# Side-chain swaps in a minibinder for guanylate kinase

The target is guanylate kinase from Pseudomonadota.

Target sequence: MKDPKLFLVSAPSGAGKSSLIDAVLTSAKQSDLALELSISYTTRSPRKGESNGNQYFFISEEDFINKKNANFFLEHAEVHGNWYGTSVDFVESKLSSGINLILEIDVQGFRQINELDIKYESIFILPPSIYSLEERIKSRGDEDLEAINLRLKNAKDELAYANEYKHIIINDLFDDAERELFKIIAQEKQLNREKTEEVQQFLAQLLSY

Starting binder: DDDDDGGAAALLRRLRAARKRPVGRQMYNILLKRAISAMINGTASEEDIAMTLQHAQKYARMAAADADDDDDDDD

Predicted starting complex, target first:
Amino acid sequence: MKDPKLFLVSAPSGAGKSSLIDAVLTSAKQSDLALELSISYTTRSPRKGESNGNQYFFISEEDFINKKNANFFLEHAEVHGNWYGTSVDFVESKLSSGINLILEIDVQGFRQINELDIKYESIFILPPSIYSLEERIKSRGDEDLEAINLRLKNAKDELAYANEYKHIIINDLFDDAERELFKIIAQEKQLNREKTEEVQQFLAQLLSY
Amino acid sequence: DDDDDGGAAALLRRLRAARKRPVGRQMYNILLKRAISAMINGTASEEDIAMTLQHAQKYARMAAADADDDDDDDD
């Protein structure tokens, strides 16, 4: 039996990360692979249908600050005026119980964990083209051109860090991308073909846009 | 000389060994390193450092128990 691992998964907005993760969680259940998504702490109020311990651990800003100062978090960040953090205890408990753990984080959270002496695998998910990324960003809201251009710039800034990750997956054909992600999480032997010349040329095209 | 580099070398060996050990030992070493850094650099209150050390000590006891149970070589 292979030791459970922490899997850091990042993607620019619009790359389809959440759908891939949902599919992999389903595939893991069907394959009897212990796999869960990490549940973060947040100062954001629960939305309708959310409850404590399911989507997040919802806490006050004061409690978050106290936990931060006591080094309760492996990593933490402020996003759109709310704090988010990954618990040391949550990660340790799940991994020590034999459960593989997906940590869905942005590039800044990845870089915080990368500085720690902890074992993990890292995956960056690329969109199938810059046009598909642009289309998905445009379809998310009724924002004006300036807001859309800012979100595109932020997505491109995130793409610049893709090569810091051990694995890069292009989410072109969903079923193929899901299988690639599942193989990494199941720790199956792989040729590292995701970092081939073809992936590097594709990434360079995305960054030049 | 009690402050020589021998202590630092021993710490580095423990940190490298913990990277290959159960995750509780990894958390212990992360928390201990943060507490030591805060003490040396003066970047946290004594109360916050004490809470961090208490948190790390939780993992030290768990890591020791795991080592007693997980003493096989699975190369």

All structures and outcomes here come from computation, and none is measured.

## Pro22Arg, Asn29Arg, Thr43Ser, Ala44Leu

With arginine in place of the binder's Pro22 and Asn29, serine in place of Thr43 and leucine in place of Ala44, predicted affinity increases. None of the old residues holds a steady contact. Now Arg22, on the first helix, forms a salt bridge with target Asp3, and Leu44, in the loop, rests against target Asn69. Binder Arg19 also engages target Pro4, Ser96 and Gly98, while binder Gln26 and Met27 lose some contacts. The added charge pair and packing plausibly help, though no swap is isolated. All four carry forward.

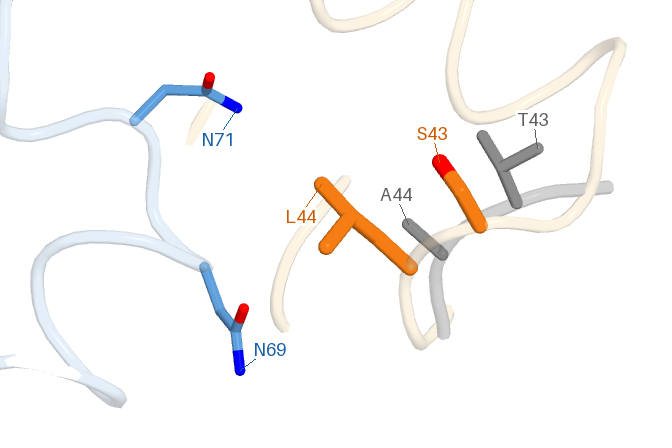
Ala44Leu and Thr43Ser beside target Asn69 and Asn71, with old side chains gray, new ones orange and target residues blue. The close-ups each come from a single predicted structure, whose polar contacts are dashed; only those that persist from model to model count as bonds in the text.

## Arg22His, Leu44Ser

This candidate has histidine in place of Arg22 and serine in place of Leu44. Predicted affinity: much worse. No reliable binding position emerges. Mostly neutral histidine is a poorer partner for target Asp3, and serine offers target Asn69 little surface. That is only a partial explanation, since the starting binder docks without either contact.

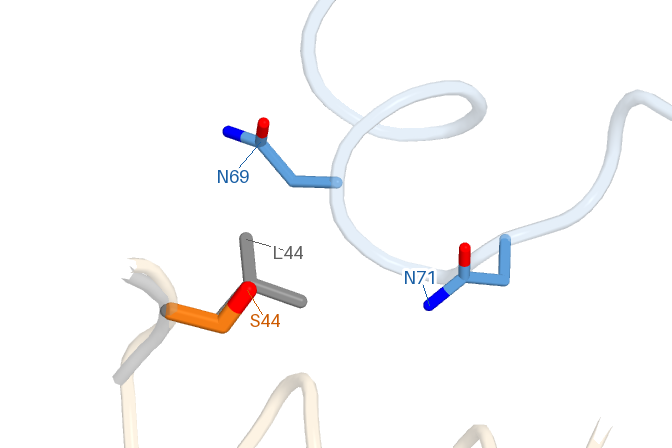
Leu44Ser near target Asn69 and Asn71, overlaid on the earlier pose.

## Lys20Tyr, Val23Met, Gln26Val, Met27Ala

For the candidate with tyrosine in place of Lys20, methionine in place of Val23, valine in place of Gln26 and alanine in place of Met27, predicted binding deteriorates sharply. Its placement becomes uncertain. In the best design so far, Val23 and Met27 together cover target Val88, Val91, Glu92 and Leu95. Alanine may leave a gap over this largely nonpolar patch.

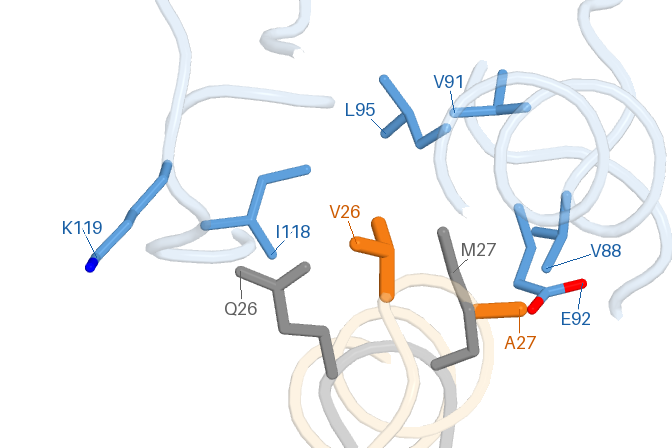
Met27Ala and Gln26Val with target Val88, Val91, Glu92 and Ile118.

## Leu31Glu, Tyr59Ile

When glutamate in place of Leu31 and isoleucine in place of Tyr59 are modeled, the complex is greatly destabilized and has no dependable arrangement. Tyr59, on the second helix, lies against target Val88 and Glu92 and hydrogen-bonds to Asp89. Isoleucine cannot supply that bond, and glutamate may be unwelcome near an acidic surface.

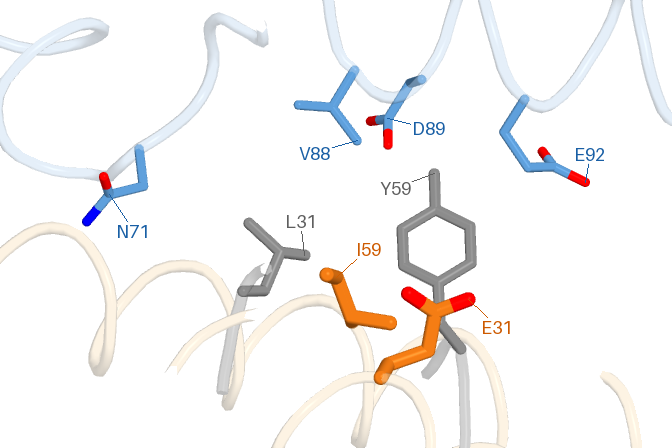
Tyr59Ile and Leu31Glu overlaid on the earlier pose, near target Asn71, Val88, Asp89 and Glu92.

## Tyr59Lys, Met62Ile

For lysine in place of Tyr59 and isoleucine in place of Met62, the model expects binding to fall steeply. It cannot place the binder with confidence. Both old residues touch target Glu92. Lysine could pair with that acid, but charge may be a poor substitute for tyrosine's ring and hydroxyl.

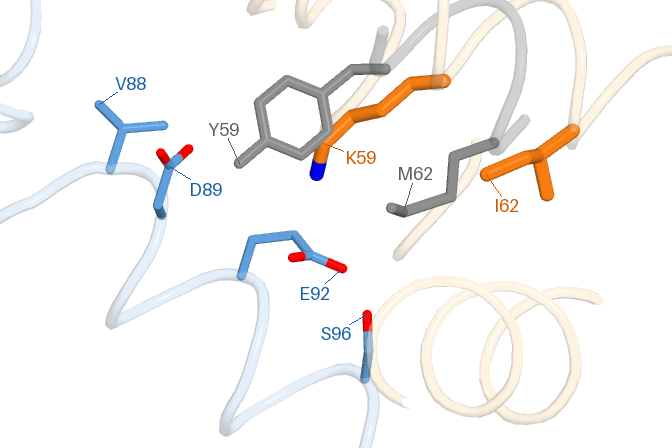
Tyr59Lys and Met62Ile overlaid on the earlier pose, near target Val88, Asp89 and Glu92.

## Asp48Asn, Gln57Met

With asparagine in place of Asp48 and methionine in place of Gln57, affinity is predicted to increase. Position 48 touches target Asn69 before and after, and position 57 has no steady partner either way. Removing a negative charge may help, but the contacts do not explain the gain. Both swaps are kept.

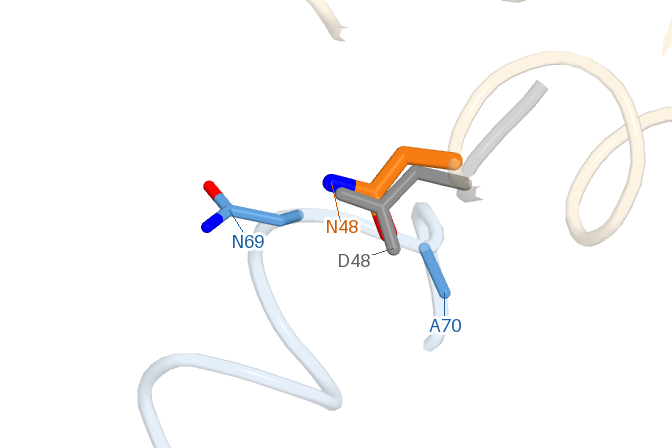
Asp48Asn beside target Asn69 and Ala70.

## Tyr59Gln, Met62Leu

Next come glutamine in place of Tyr59 and leucine in place of Met62. Predicted affinity: far lower. No trustworthy complex results. Glutamine can donate a hydrogen bond, as tyrosine does to target Asp89, so the missing ring may matter, though changing Met62 beside target Glu92 could contribute.

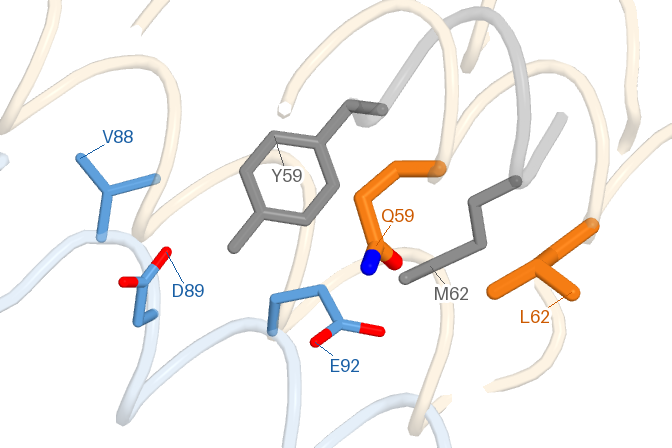
Tyr59Gln and Met62Leu overlaid on the earlier pose, near target Val88, Asp89 and Glu92.

## Leu12Asn, Gln26Met, Leu31Arg, Arg34Lys

For the candidate with asparagine in place of Leu12, methionine in place of Gln26, arginine in place of Leu31 and lysine in place of Arg34, predicted binding deteriorates greatly. Arg34's branched tip hydrogen-bonds to the target backbone at Phe73 and Leu74, whereas lysine keeps only the bond to Leu74. Binder Thr52 also loses its bond to target Ala70. New salt bridges from Arg31 to target Asp89 and Glu92 apparently cannot compensate.

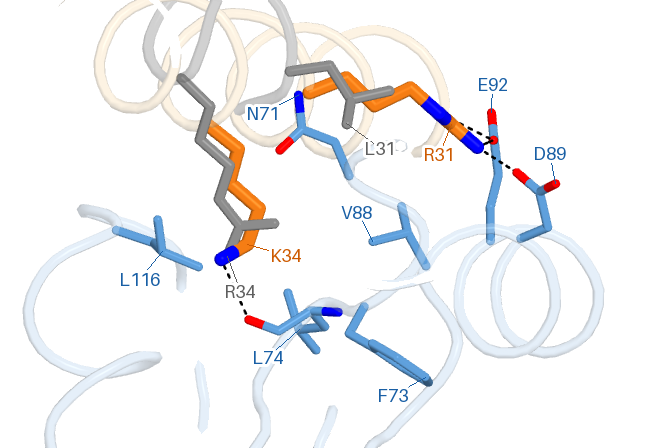
Arg34Lys and Leu31Arg with target Phe73, Leu74, Asp89 and Glu92.

## Leu12Phe, Lys20Met, Leu31Gln, Leu44Glu

When modeled with phenylalanine in place of Leu12, methionine in place of Lys20, glutamine in place of Leu31 and glutamate in place of Leu44, the complex is destabilized. Phe12, Met20 and Gln31 make firmer contact with target Met1, Ser96 and Asn71, respectively, but Glu44 only grazes target Asn69. Lost loop packing or added negative charge may outweigh those gains.

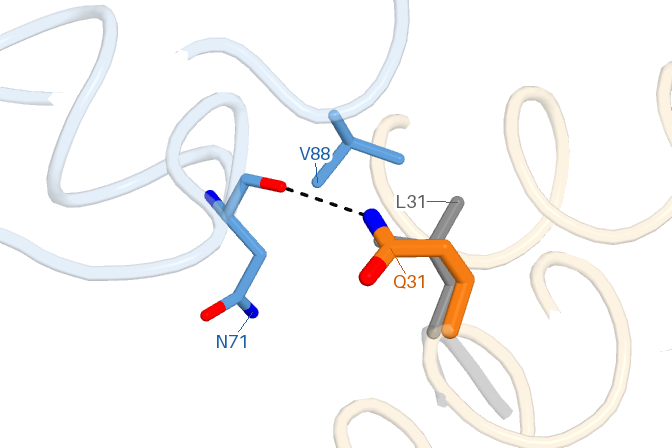
Leu31Gln beside target Asn71 and Val88.

## Arg22Pro, Gln26Met, Met27Phe, Asn48Ala

For proline in place of Arg22, methionine in place of Gln26, phenylalanine in place of Met27 and alanine in place of Asn48, the model expects binding to fall sharply. It finds no convincing placement. Proline cannot keep the salt bridge to target Asp3, and rigid phenylalanine may fit target Val88 and Val91 less well than flexible methionine.

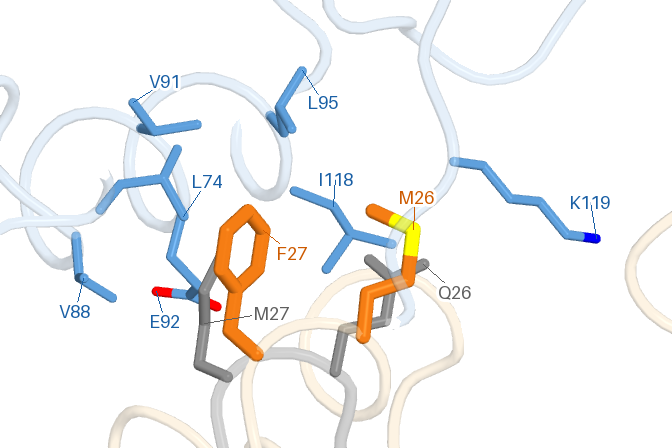
Met27Phe and Gln26Met with target Val88, Val91, Glu92 and Ile118.

## Gly7Asp, Val23Thr, Met27Phe, Leu44Gly

With aspartate in place of Gly7, threonine in place of Val23, phenylalanine in place of Met27 and glycine in place of Leu44, affinity is expected to decrease. Phe27 keeps methionine's partners and adds target Leu95 and Ile118, so the ring can be accommodated. However, Thr23 trades target Leu95 for Ser96, and Gly44 leaves target Asn69. These losses may explain the decline.

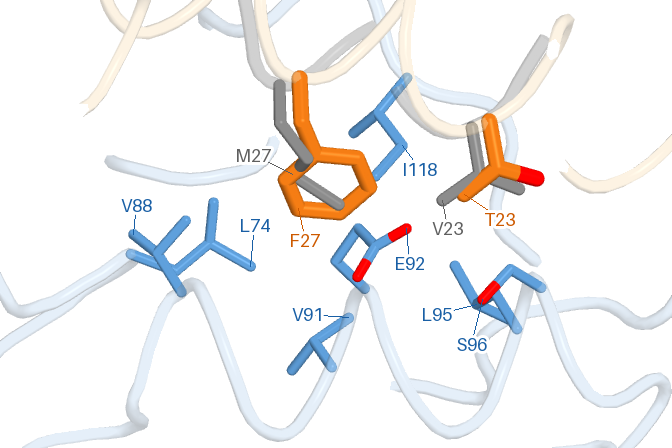
Met27Phe and Val23Thr with target Val88, Glu92, Leu95, Ser96 and Ile118.

## Arg29Phe, Arg34Tyr, Leu44His, Asn48Ser

This candidate puts phenylalanine in place of Arg29, tyrosine in place of Arg34, histidine in place of Leu44 and serine in place of Asn48. Computed affinity: much worse. Tyr34 bonds to the target backbone at Leu74 but misses Phe73, as lysine does. Phe29 gives up a marginal contact with target Asp117. The repeated loss at Phe73 suggests that this bond matters.

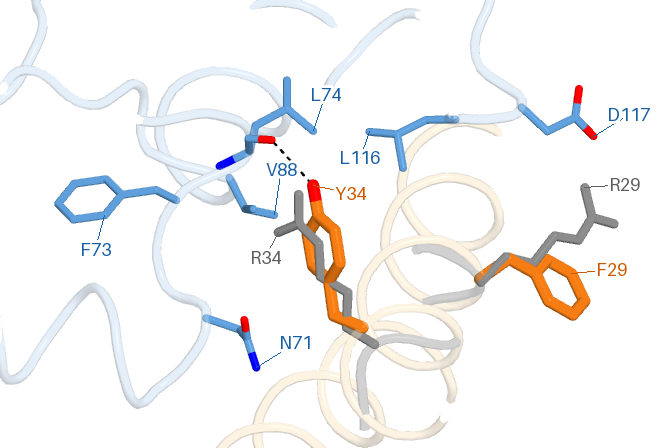
Arg34Tyr and Arg29Phe with target Asn71, Phe73, Leu74 and Asp117.

## Met27Gln, Ile30Leu, Leu31Ala, Leu44Gln

For the candidate with glutamine in place of Met27 and Leu44, leucine in place of Ile30 and alanine in place of Leu31, predicted binding deteriorates severely. The docking is unreliable. Glutamine would bring a polar amide to target Val88 and Val91, where burial is probably costly, and leucine would reshape the contact with target Leu116 and Ile118.

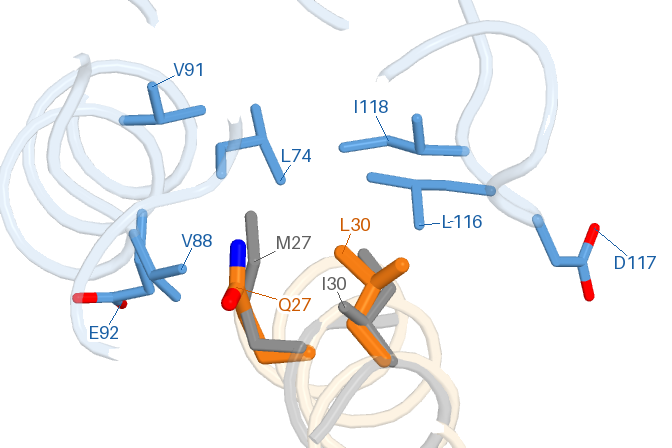
Met27Gln and Ile30Leu overlaid on the earlier pose, near target Val88, Val91, Leu116 and Ile118.

## Lys20Arg, Arg25Met, Ser37Lys, Ala65Gln

When modeled with arginine in place of Lys20, methionine in place of Arg25, lysine in place of Ser37 and glutamine in place of Ala65, the complex is essentially unaffected. Arg20 settles against target Ser96, which lysine only brushes, while the other swapped positions lack steady partners. Gains and losses elsewhere seem to cancel. The swaps are not kept.

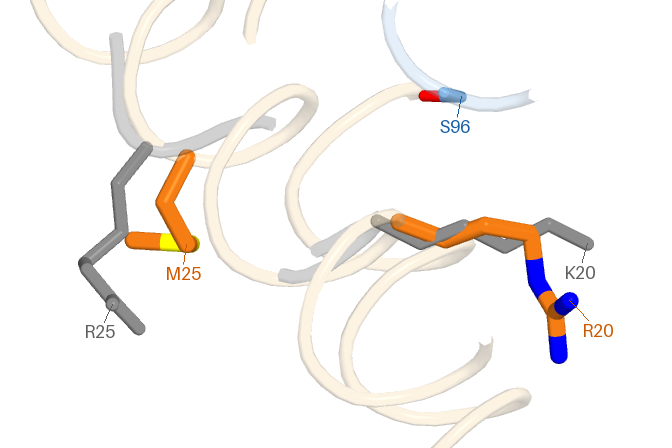
Lys20Arg and Arg25Met with target Ser96.

## Leu12Lys, Leu15Pro

For lysine in place of Leu12 and proline in place of Leu15, the model expects binding to hold about level. Both positions lose touch with target Met1, and proline usually disturbs a helix, so this stretch probably contributes little. The best design so far stays unchanged.

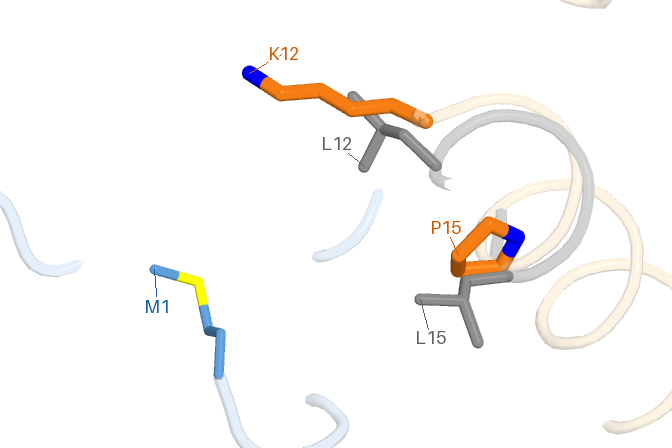
Leu15Pro and Leu12Lys with target Met1.

## Leu11Arg, Gly24Tyr, Gln26Thr, Asp66Ala

With arginine in place of Leu11, tyrosine in place of Gly24, threonine in place of Gln26 and alanine in place of Asp66, predicted affinity increases. Tyr24 lies against target Glu92, which glycine does not reach, as binder Met62 loses that contact. Thr26 sits against target Ile118, which glutamine only skims. Positions 11 and 66 have no steady partners but make the binder more positive. Packing or charge could be responsible, and all four swaps carry forward.

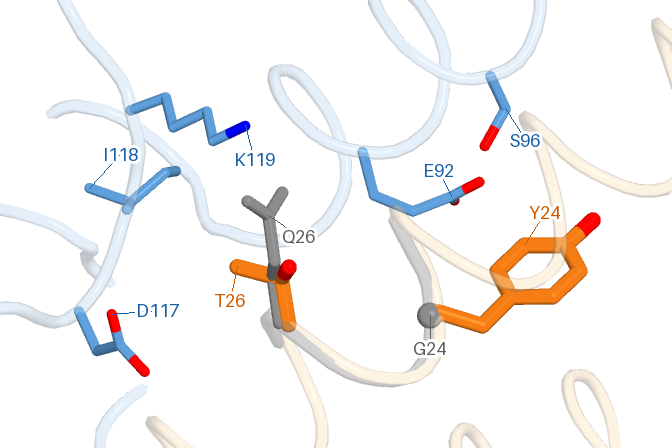
Gln26Thr and Gly24Tyr with target Glu92, Asp117 and Ile118.

## Arg22Tyr, Leu31His

Here tyrosine stands in place of Arg22 and histidine in place of Leu31. Predicted affinity: far lower. Tyr22 touches target Asp3 and bonds to the backbone of target Pro4, but the salt bridge is gone. Binder Arg19, Lys20 and Val23 also lose contacts, while position 31 stays marginal. The charge pair may help seat this part of the helix.

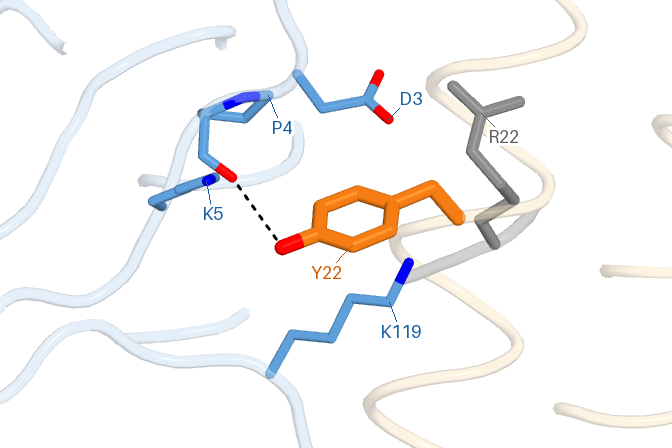
Arg22Tyr beside target Asp3 and Pro4.

## Leu15Val, Arg22Ala, Tyr24Glu, His55Met

For the candidate with valine in place of Leu15, alanine in place of Arg22, glutamate in place of Tyr24 and methionine in place of His55, predicted binding deteriorates greatly. Ala22 loses target Asp3, and Glu24 brings a like charge close to target Glu92. Met55 exchanges a hydrogen bond to target Asp89 for contact with target Phe72 and Val88. Each of these plausibly worsens the match to the target's acids.

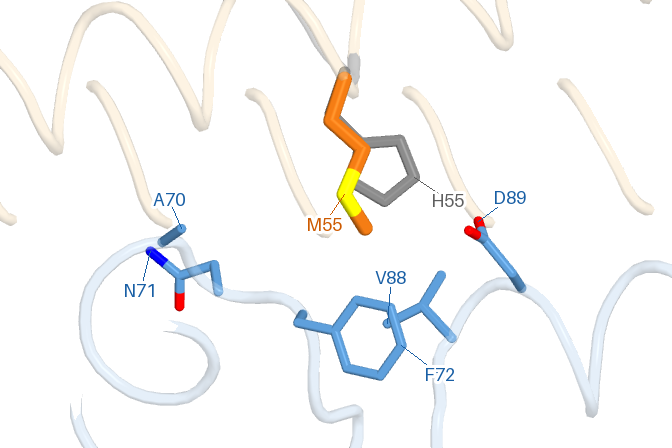
His55Met with target Phe72, Val88 and Asp89.

## What the target wants from a binder

The best design overall is the candidate that adds Arg11, Tyr24, Thr26 and Ala66 to the swaps kept earlier. It is predicted to bind far better than the start, with a confidently modeled interface.

Final binder: DDDDDGGAAARLRRLRAARKRRVYRTMYRILLKRAISAMINGSLSEENIAMTLQHAMKYARMAAAAADDDDDDDD

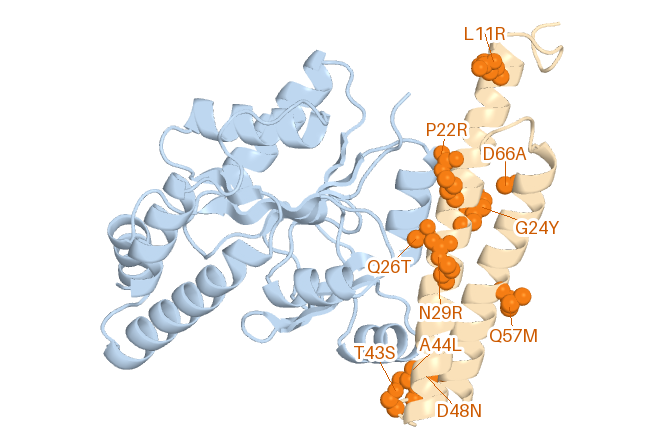
The whole final complex, with the target pale blue, the binder pale orange and side chains that differ from the start as orange spheres.

Because the swaps come in groups, preferences at single positions are inferences. The predictions favor a nonpolar center on the binder's first helix: Val23 against target Leu95, Met27 against target Val88 and Val91, and Ile30 against target Leu116 and Ile118. Binder Tyr24 and Thr26 extend this packing.

Around that center, they favor positive charges and hydrogen-bond donors. Arg22 and Arg29 pair with target Asp3 and Asp117, His55 and Tyr59 bond to target Asp89, and Arg34 holds the target backbone at Phe73 and Leu74. A bulky Leu44, neutral Asn48 and hydrogen-bonding Thr52 meet the target from Asn69 to Asn71.

The predictions argue against replacing binder Arg22, Arg34 or Tyr59, making position 27 small or polar, trimming Leu44, or adding acids near target Asp89 and Glu92. Extra contacts elsewhere do not reliably make up for these losses.